Substitutions in a minibinder against a bacterial PIN domain-containing protein

The target was a bacterial PIN domain-containing protein.

Target sequence: MIKRVFIDTDIILDVALAREPFFTASKIILAMAENNIIIGNISSNCVANIYYILRKSGGDNKARKFILNIVKYITVIVINHRNVLDSLRSKFSDFEDALQHSSAVENQCEYIITRNIEDYKNAKIKVLLPEEFIGMF

Starting binder sequence: MLVVYEFDKEEDARRLKRALKERIGFISILLYNPEKKLYYILAFVLKEEVERNLKQVKKVFKDEKGKLVEQAEGKEMLEALFKFFEESILL

The predicted pose of the binder on its target:
């Protein structure tokens, strides 16, 4: 059965910005999503964050081209009213992480893939490093 | 488990990629190494059914004239994946 995963913003930025030593593991995650080995998900607020970071580093045109390419194989999931309420009521210390988690749960993601496990210590779904997730295969 | 087969020609590698999907439902990744001018099909064999799935994958590869160049799991699988991805372009 194909696994549904939520991909943390940093995984995408690792690839977009060629951030070592994380680049290769993150690239493998995106390649798995591109080849439909996994169903990759990001939230709409993550797309905004990615755009602004990439615009700052490489300009508007490069940011748009990168995002247009990745959304061909990564699903953008919604942040809705319920997600906001759930997040405000949660024990997450970072509100943005709470939104991402709430949206991932609502969209039946089995895993959150992130380099920052501590950020998601209160998550209700499994949180894995890229290498840990890849090693499950 | 990761299984990697090597090809000299892109058309042969793409034929295998289609055959894996159509015959046994396996999705694979196609890479190209520009320095060696070789193509790689990377197939992920799920741990739950390794013995059966590996046999099926190898049978399909036998029919498509690929050369087995890697079979790895666990830590060795990660090392192999890193090696192939660092040397190759995703197609």

All structures and changes in binding described here were computed, and none was measured.

The first mutant, F44A, ranked far lower than the starting design. Phe44, on the binder's third strand, had rested against target Ile37 and Phe137, and with alanine there the binder could not be placed reliably. Removing the ring probably left a gap beside these hydrophobic residues. The starting design remained the current lead.

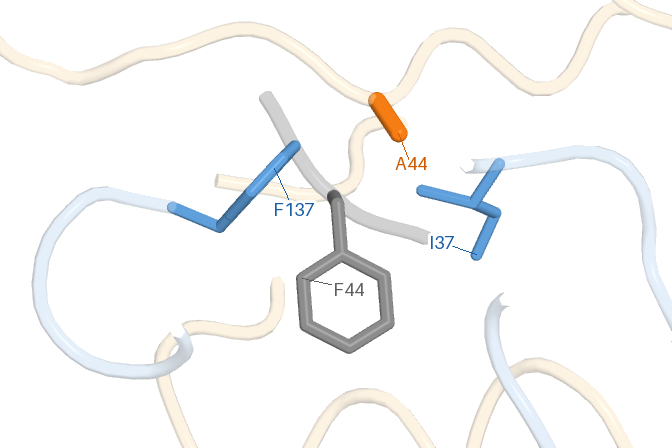
F44A is shown with target Ile37 and Phe137, with the old side chain in gray, the new one in orange and the target's residues in blue. Each close-up shows one of several predicted models, with close polar atoms joined by dashes; the description keeps to bonds found in a majority of the models.

M77Q was predicted to be neutral and was not kept. In the binder's third helix, Met77 had lain against target Gly135 and Phe137, whereas glutamine hydrogen-bonded to the backbone of target Ile134 and Phe137. Binder Glu86 also lost its hydrogen bond to target Thr24. The new polar contacts may have roughly repaid what was given up.

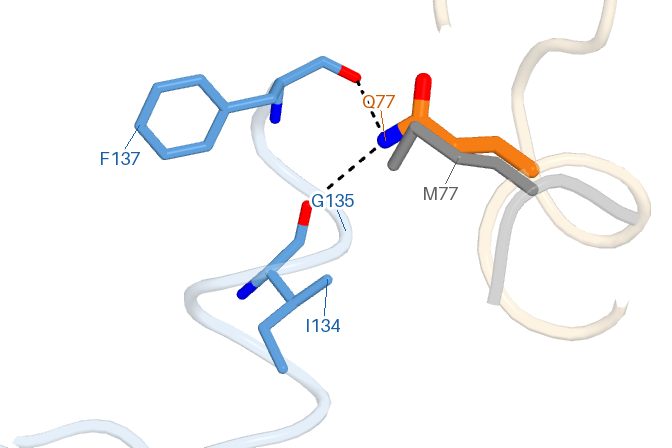
M77Q is shown beside target Ile134, Gly135 and Phe137.

The predicted effect of E86L/L90H was negative. Binder Glu86, in the third helix, had touched and hydrogen-bonded to target Thr24, while Leu90 in the following loop had covered target Ala31. The mutant's binding arrangement was uncertain, so neither its contacts nor the share of each substitution could be judged.

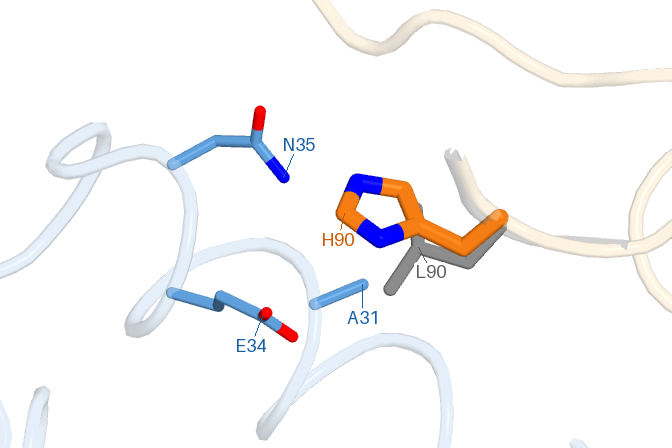
L90H is shown near target Ala31, Glu34 and Asn35, with the mutant laid onto the earlier design's pose.

V45I/F61A was a far better predicted binder and became the current lead. Binder residue 45, on the third strand, only grazed target Phe137 before and after, and residue 61 in the second helix made no lasting target contact in either form. Elsewhere, binder Ile29 reached target Met32, binder Leu81 met target Ile28, and binder Lys47 formed a backbone-to-backbone hydrogen bond with target Met136. Contacts from binder Lys47 to target Phe137 and from binder Met77 to target Gly135 disappeared. The benefit may have come indirectly, through repacking within the binder, and could not be assigned to either substitution.

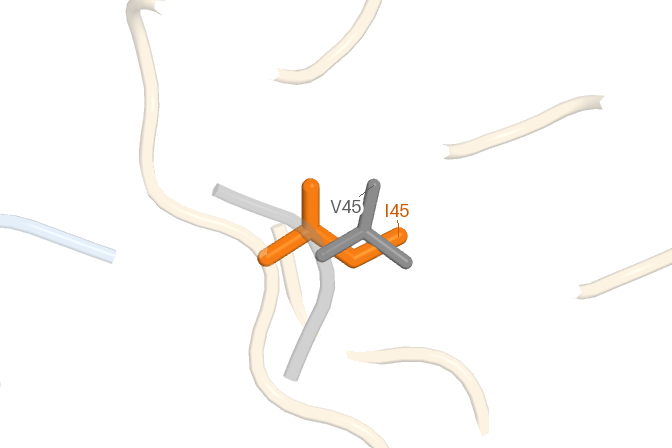
V45I is shown with no target residue near enough to be drawn.

K47Q/M77F was predicted to destabilize the complex strongly. In the binder's second helix, Gln47 kept the hydrogen bond to the backbone of target Gly135 but lost the one to Met136. Binder Phe77 contacted target Ile134 and Phe137, as methionine did in the current lead. Binder Ile29 and Phe85 parted from target Met32 and Lys27, respectively. The rigid ring might have disturbed the fit, although its effect was not separated from that of the glutamine.

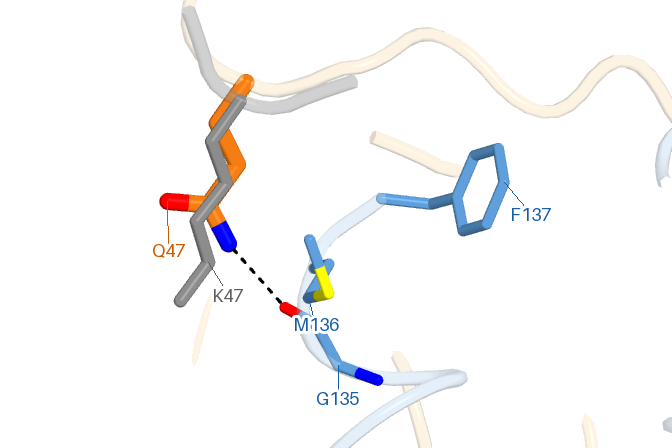
K47Q is shown with target Gly135, Met136 and Phe137.

L78V ranked lower than the current lead. Leu78, in the binder's third helix, had sat against target Ile134, which the shorter valine scarcely reached. A new contact between binder Phe82 and target Glu131 apparently did not compensate. The lost reach was a likely cause, perhaps compounded by valine's weaker preference for helices.

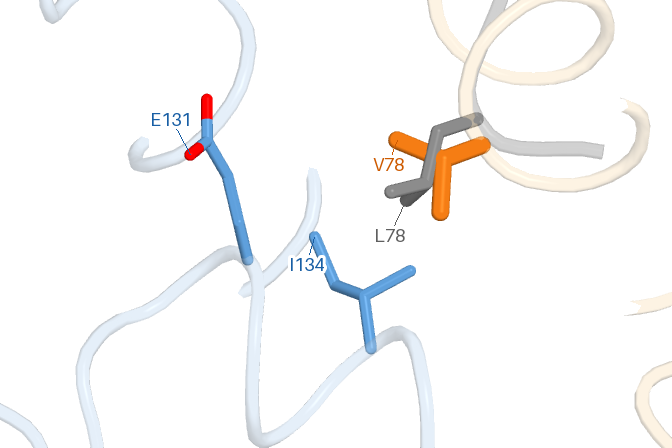
L78V is shown beside target Glu131 and Ile134.

F44N/L81V was predicted to be highly deleterious. In the current lead, binder Phe44 contacted target Met32 and Phe137, and Leu81 of the third helix contacted target Ile28. No dependable model of the mutant complex emerged. A small polar residue at 44 plausibly suited this hydrophobic surface poorly, in line with the alanine result, but shortening residue 81 could also have contributed.

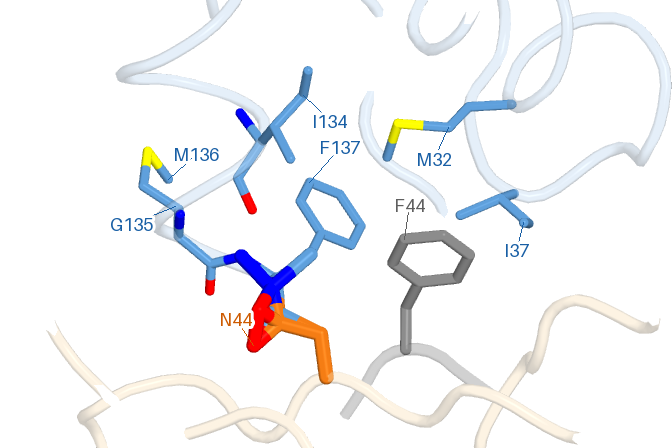
F44N is shown among target Met32, Ile37 and Ile134 through Phe137.

L78V/E86I was a far poorer predicted binder than the current lead. Binder Val78 again fell almost out of reach of target Ile134, and Ile86 only brushed target Thr24, where glutamate had made closer contact. Binder Ile29 also lost target Met32, and binder Phe85 lost target Lys27. Because L78V alone had cost less in the same background, replacing Glu86 appeared to add a penalty.

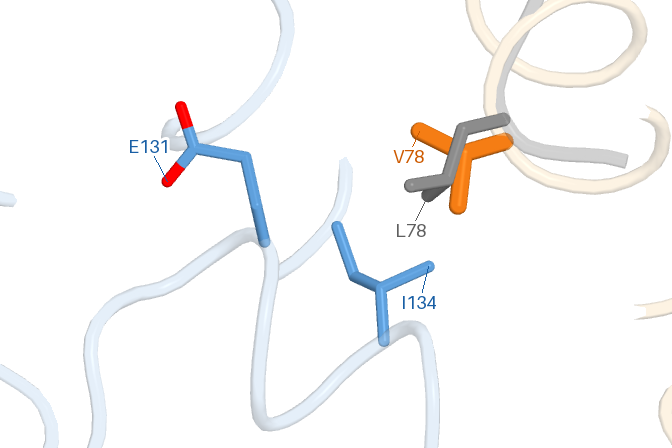
The L78V substitution of L78V/E86I is shown with target Glu131 and Ile134.

For L46V/E48F, the predicted effect was strongly negative. The binder's loop residue Leu46 had leaned on target Lys3 and Phe137, whereas valine merely skimmed target Met1. In the second helix, Glu48 had lightly touched target Met136, and phenylalanine found no steady partner. Binder Lys47 lost its backbone bond to target Met136, while binder Ile29 and Leu81 lost target Met32 and Ile28. The contacts gained with V45I/F61A were thus undone, suggesting that the disturbance spread across the interface.

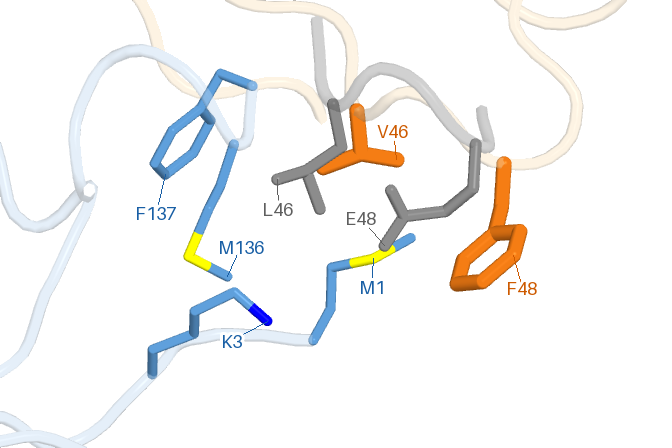
L46V/E48F is shown with target Met1, Lys3, Met136 and Phe137.

K47I ranked about level with the current lead and was not carried forward. Binder Ile47 gave up the hydrogen bond to target Gly135, but retained the backbone bond to Met136 and settled against Met136 and Phe137. Hydrophobic contact seemed able to replace the lost polar interaction while the backbones stayed paired.

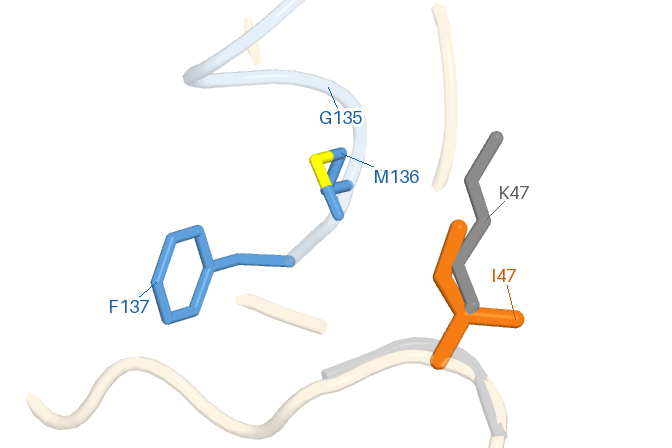
K47I is shown beside target Gly135, Met136 and Phe137.

I29L/F85E ranked far lower. On the binder's second strand, Leu29 kept target Ala31, Asn35 and Ile37 but lost Met32. In the third helix, Phe85 had covered target Lys27, Ile28 and Ala31; glutamate exchanged Ala31 for Thr24 and formed a salt bridge with Lys27. Binder Lys17 lost its hydrogen bond to target Asn35, and binder Glu86 its contact with target Thr24. Placing a charge against hydrophobic surface may have cost more than the salt bridge returned, though I29L was not tested alone.

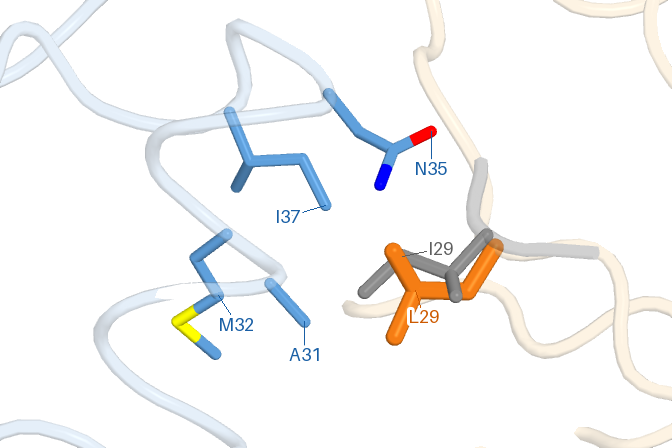
I29L is shown with target Ala31, Met32, Asn35 and Ile37.

F44L/F82H was predicted to be beneficial, and both substitutions joined the current lead. Binder Leu44 held target Phe137 but no longer reached Met32. In the third helix, His82 kept the phenylalanine's contacts with target Thr24 and Ala25, lost Ile28, and hydrogen-bonded to Glu131. Binder Lys47 regained target Phe137, while binder Ile29 lost target Ala31 and Met32. Leucine presumably retained hydrophobic bulk that alanine and asparagine lacked, and histidine offered a ring suited to partly polar surroundings. Which one drove the gain was unresolved.

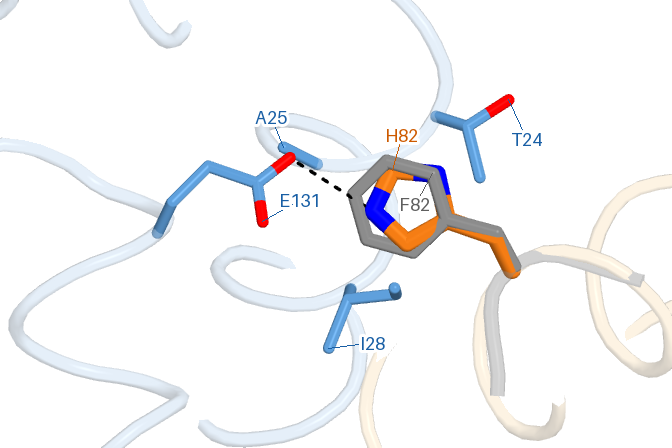
F82H is shown among target Thr24, Ala25, Ile28 and Glu131.

I27N was predicted to stabilize the complex and was added to the current lead. The binder's loop residue Ile27 had lain against target Asn35 and Ile37; asparagine instead contacted target Asn36 and hydrogen-bonded to its backbone. Binder Ile29 recovered target Ala31, binder Glu48 formed a salt bridge with target Lys3, and binder Glu49 hydrogen-bonded to the backbone of target Met1. The amide probably suited the accessible backbone of this target loop, and the more distant gains may have helped.

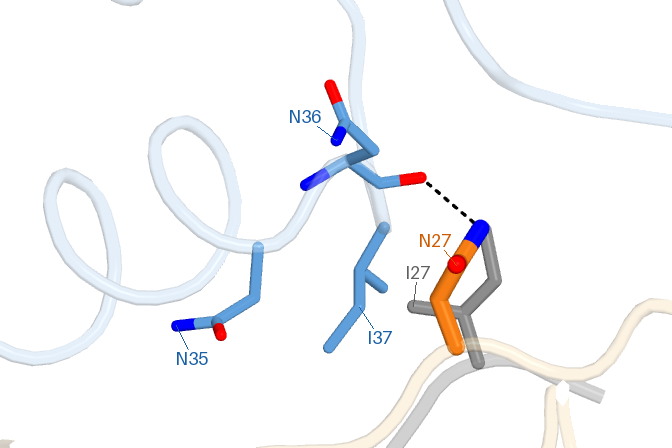
I27N is shown beside target Asn35, Asn36 and Ile37.

I29Q had a large negative predicted effect. Binder Ile29 had spanned target Ala31, Asn35 and Ile37, but glutamine retained only Ile37, and the binder shifted on the target. Binder Lys17 lost its hydrogen bond to target Asn35, and binder Asn27 came away from target Asn36. New contacts from binder Leu44, Leu78 and Phe85 to target Ile37, Ile28 and Met32, respectively, did not offset this. A hydrophobic residue at 29 appeared to help hold the nearby polar contacts in register.

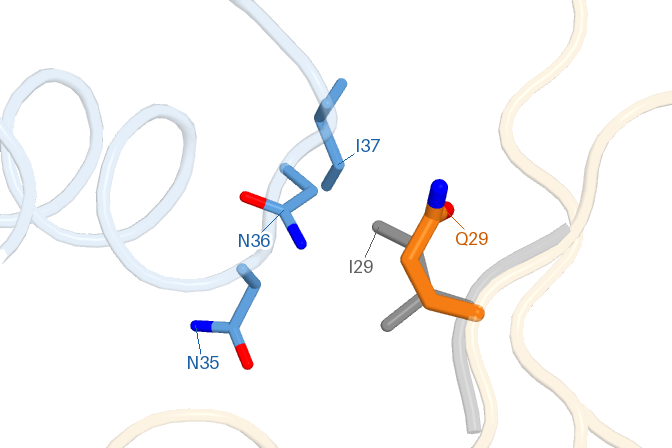
I29Q is shown with target Asn35, Asn36 and Ile37, with the old binder laid onto the new pose.

H82K/F85Y was a poorer predicted binder. In the current lead, binder His82 touched target Thr24 and Ala25, its bond to Glu131 no longer evident. Lysine kept Thr24, left Ala25 and formed a salt bridge with Glu131. Binder Tyr85 covered target Lys27, Ile28 and Ala31, as phenylalanine had. Binder Leu78 gained target Glu131, and binder Ile29 lost target Ala31. Either losing the ring at 82 or accommodating a hydroxyl at 85 could have been responsible.

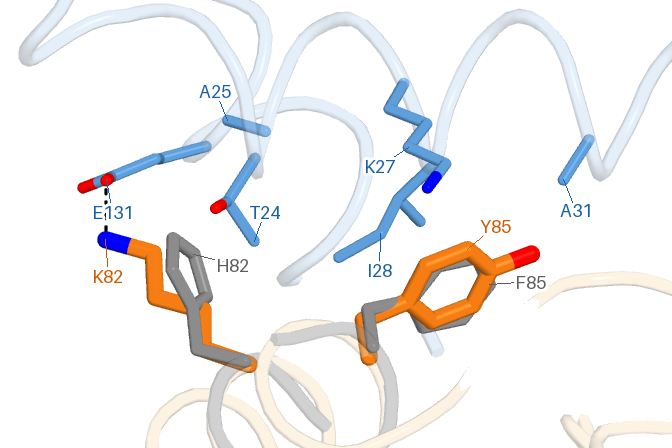
H82K/F85Y is shown with target Thr24, Ala25, Lys27, Ile28, Ala31 and Glu131.

S28V/I29F left the ranking essentially unchanged and was not adopted. In a binder loop, Ser28 had made glancing contact with target Asn35, and valine stayed similarly peripheral to Asn35 and Ile37. Binder Phe29 preserved the contacts with target Ala31, Asn35 and Ile37 and added Met32. The site seemed to have room for a larger hydrophobic side chain, without a net gain in this pairing.

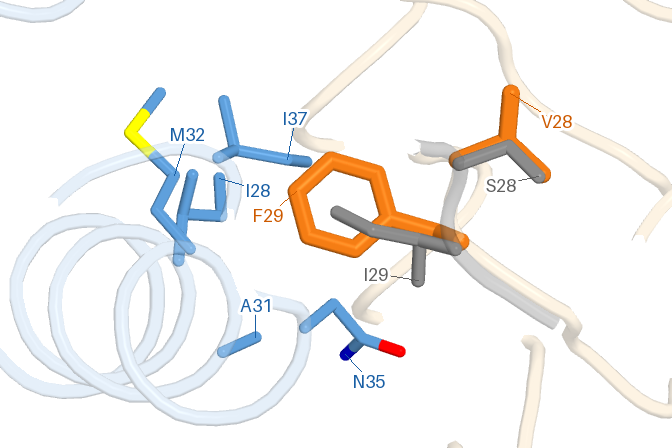
S28V/I29F is shown among target Ile28, Ala31, Met32, Asn35 and Ile37.

K36E/K47E was predicted to be neutral, so the current lead stood. Binder residue 36, in a loop, had no persistent target contact in either form. Binder Glu47 lost the lysine's hydrogen bond to target Gly135 and its packing against Met136 and Phe137, but kept the backbone bond to Met136. Binder Leu44 gained target Met32. Tolerance of this charge reversal suggested again that the backbone at 47 mattered more than the side chain.

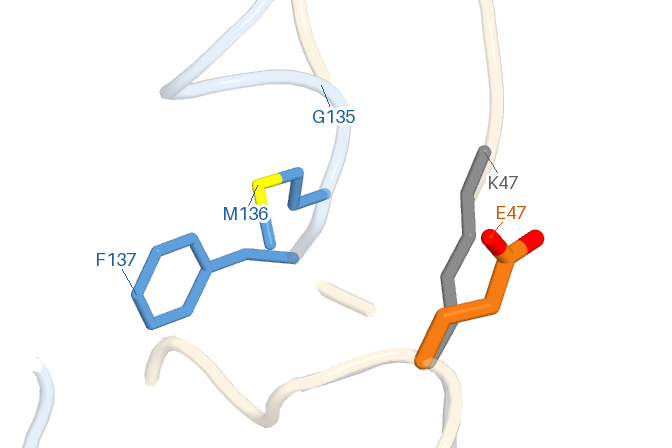
K47E is shown with target Gly135, Met136 and Phe137.

The best design overall carried I27N/F44L/V45I/F61A/F82H. It ranked far higher than the starting design, and its interface was predicted with confidence.

Final binder sequence: MLVVYEFDKEEDARRLKRALKERIGFNSILLYNPEKKLYYILALILKEEVERNLKQVKKVAKDEKGKLVEQAEGKEMLEALHKFFEESILL

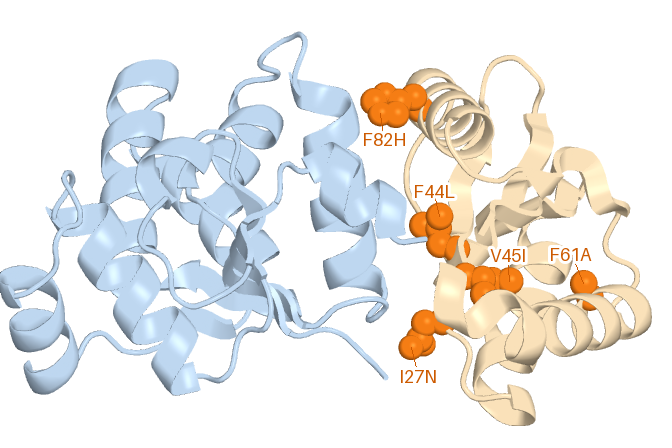
The final complex is shown with the target in pale blue, the binder in pale orange and the side chains that differ from the start as orange spheres.

Taken together, the predictions favored a hydrophobic center with polar contacts around it. On the binder, that meant isoleucine or possibly phenylalanine at 29 against target Ala31 and Ile37, and leucine or phenylalanine at 44 against target Phe137, alongside binder Leu46. From the third helix, Leu78 covered target Ile134, while Leu81 and Phe85 covered target Ile28. At the edges, the favored arrangement had binder Asn27 and Lys17 bonding to target Asn36 and Asn35, binder His82 and Glu86 beside target Thr24, and binder Glu48 and Glu49 engaging target Lys3 and Met1. Binder position 47 accepted varied side chains where its backbone stayed paired with target Met136, and position 77 accepted methionine or glutamine. Binder Ile45 and Ala61 were favored as a pair despite little direct contact.

The predictions disfavored glutamine at binder position 29, alanine at 44 and valine at 78. Less certainly, because the evidence came from paired substitutions, they also argued against asparagine at 44, shortening Leu46 or Leu81, phenylalanine at 48 or 77, a charge at 85 and a hydrophobic replacement for Glu86. Mutants that traded a ring at 82 or 85 for a salt bridge ranked lower, so the predictions favored adding polar contacts at the rim while keeping the central packing intact.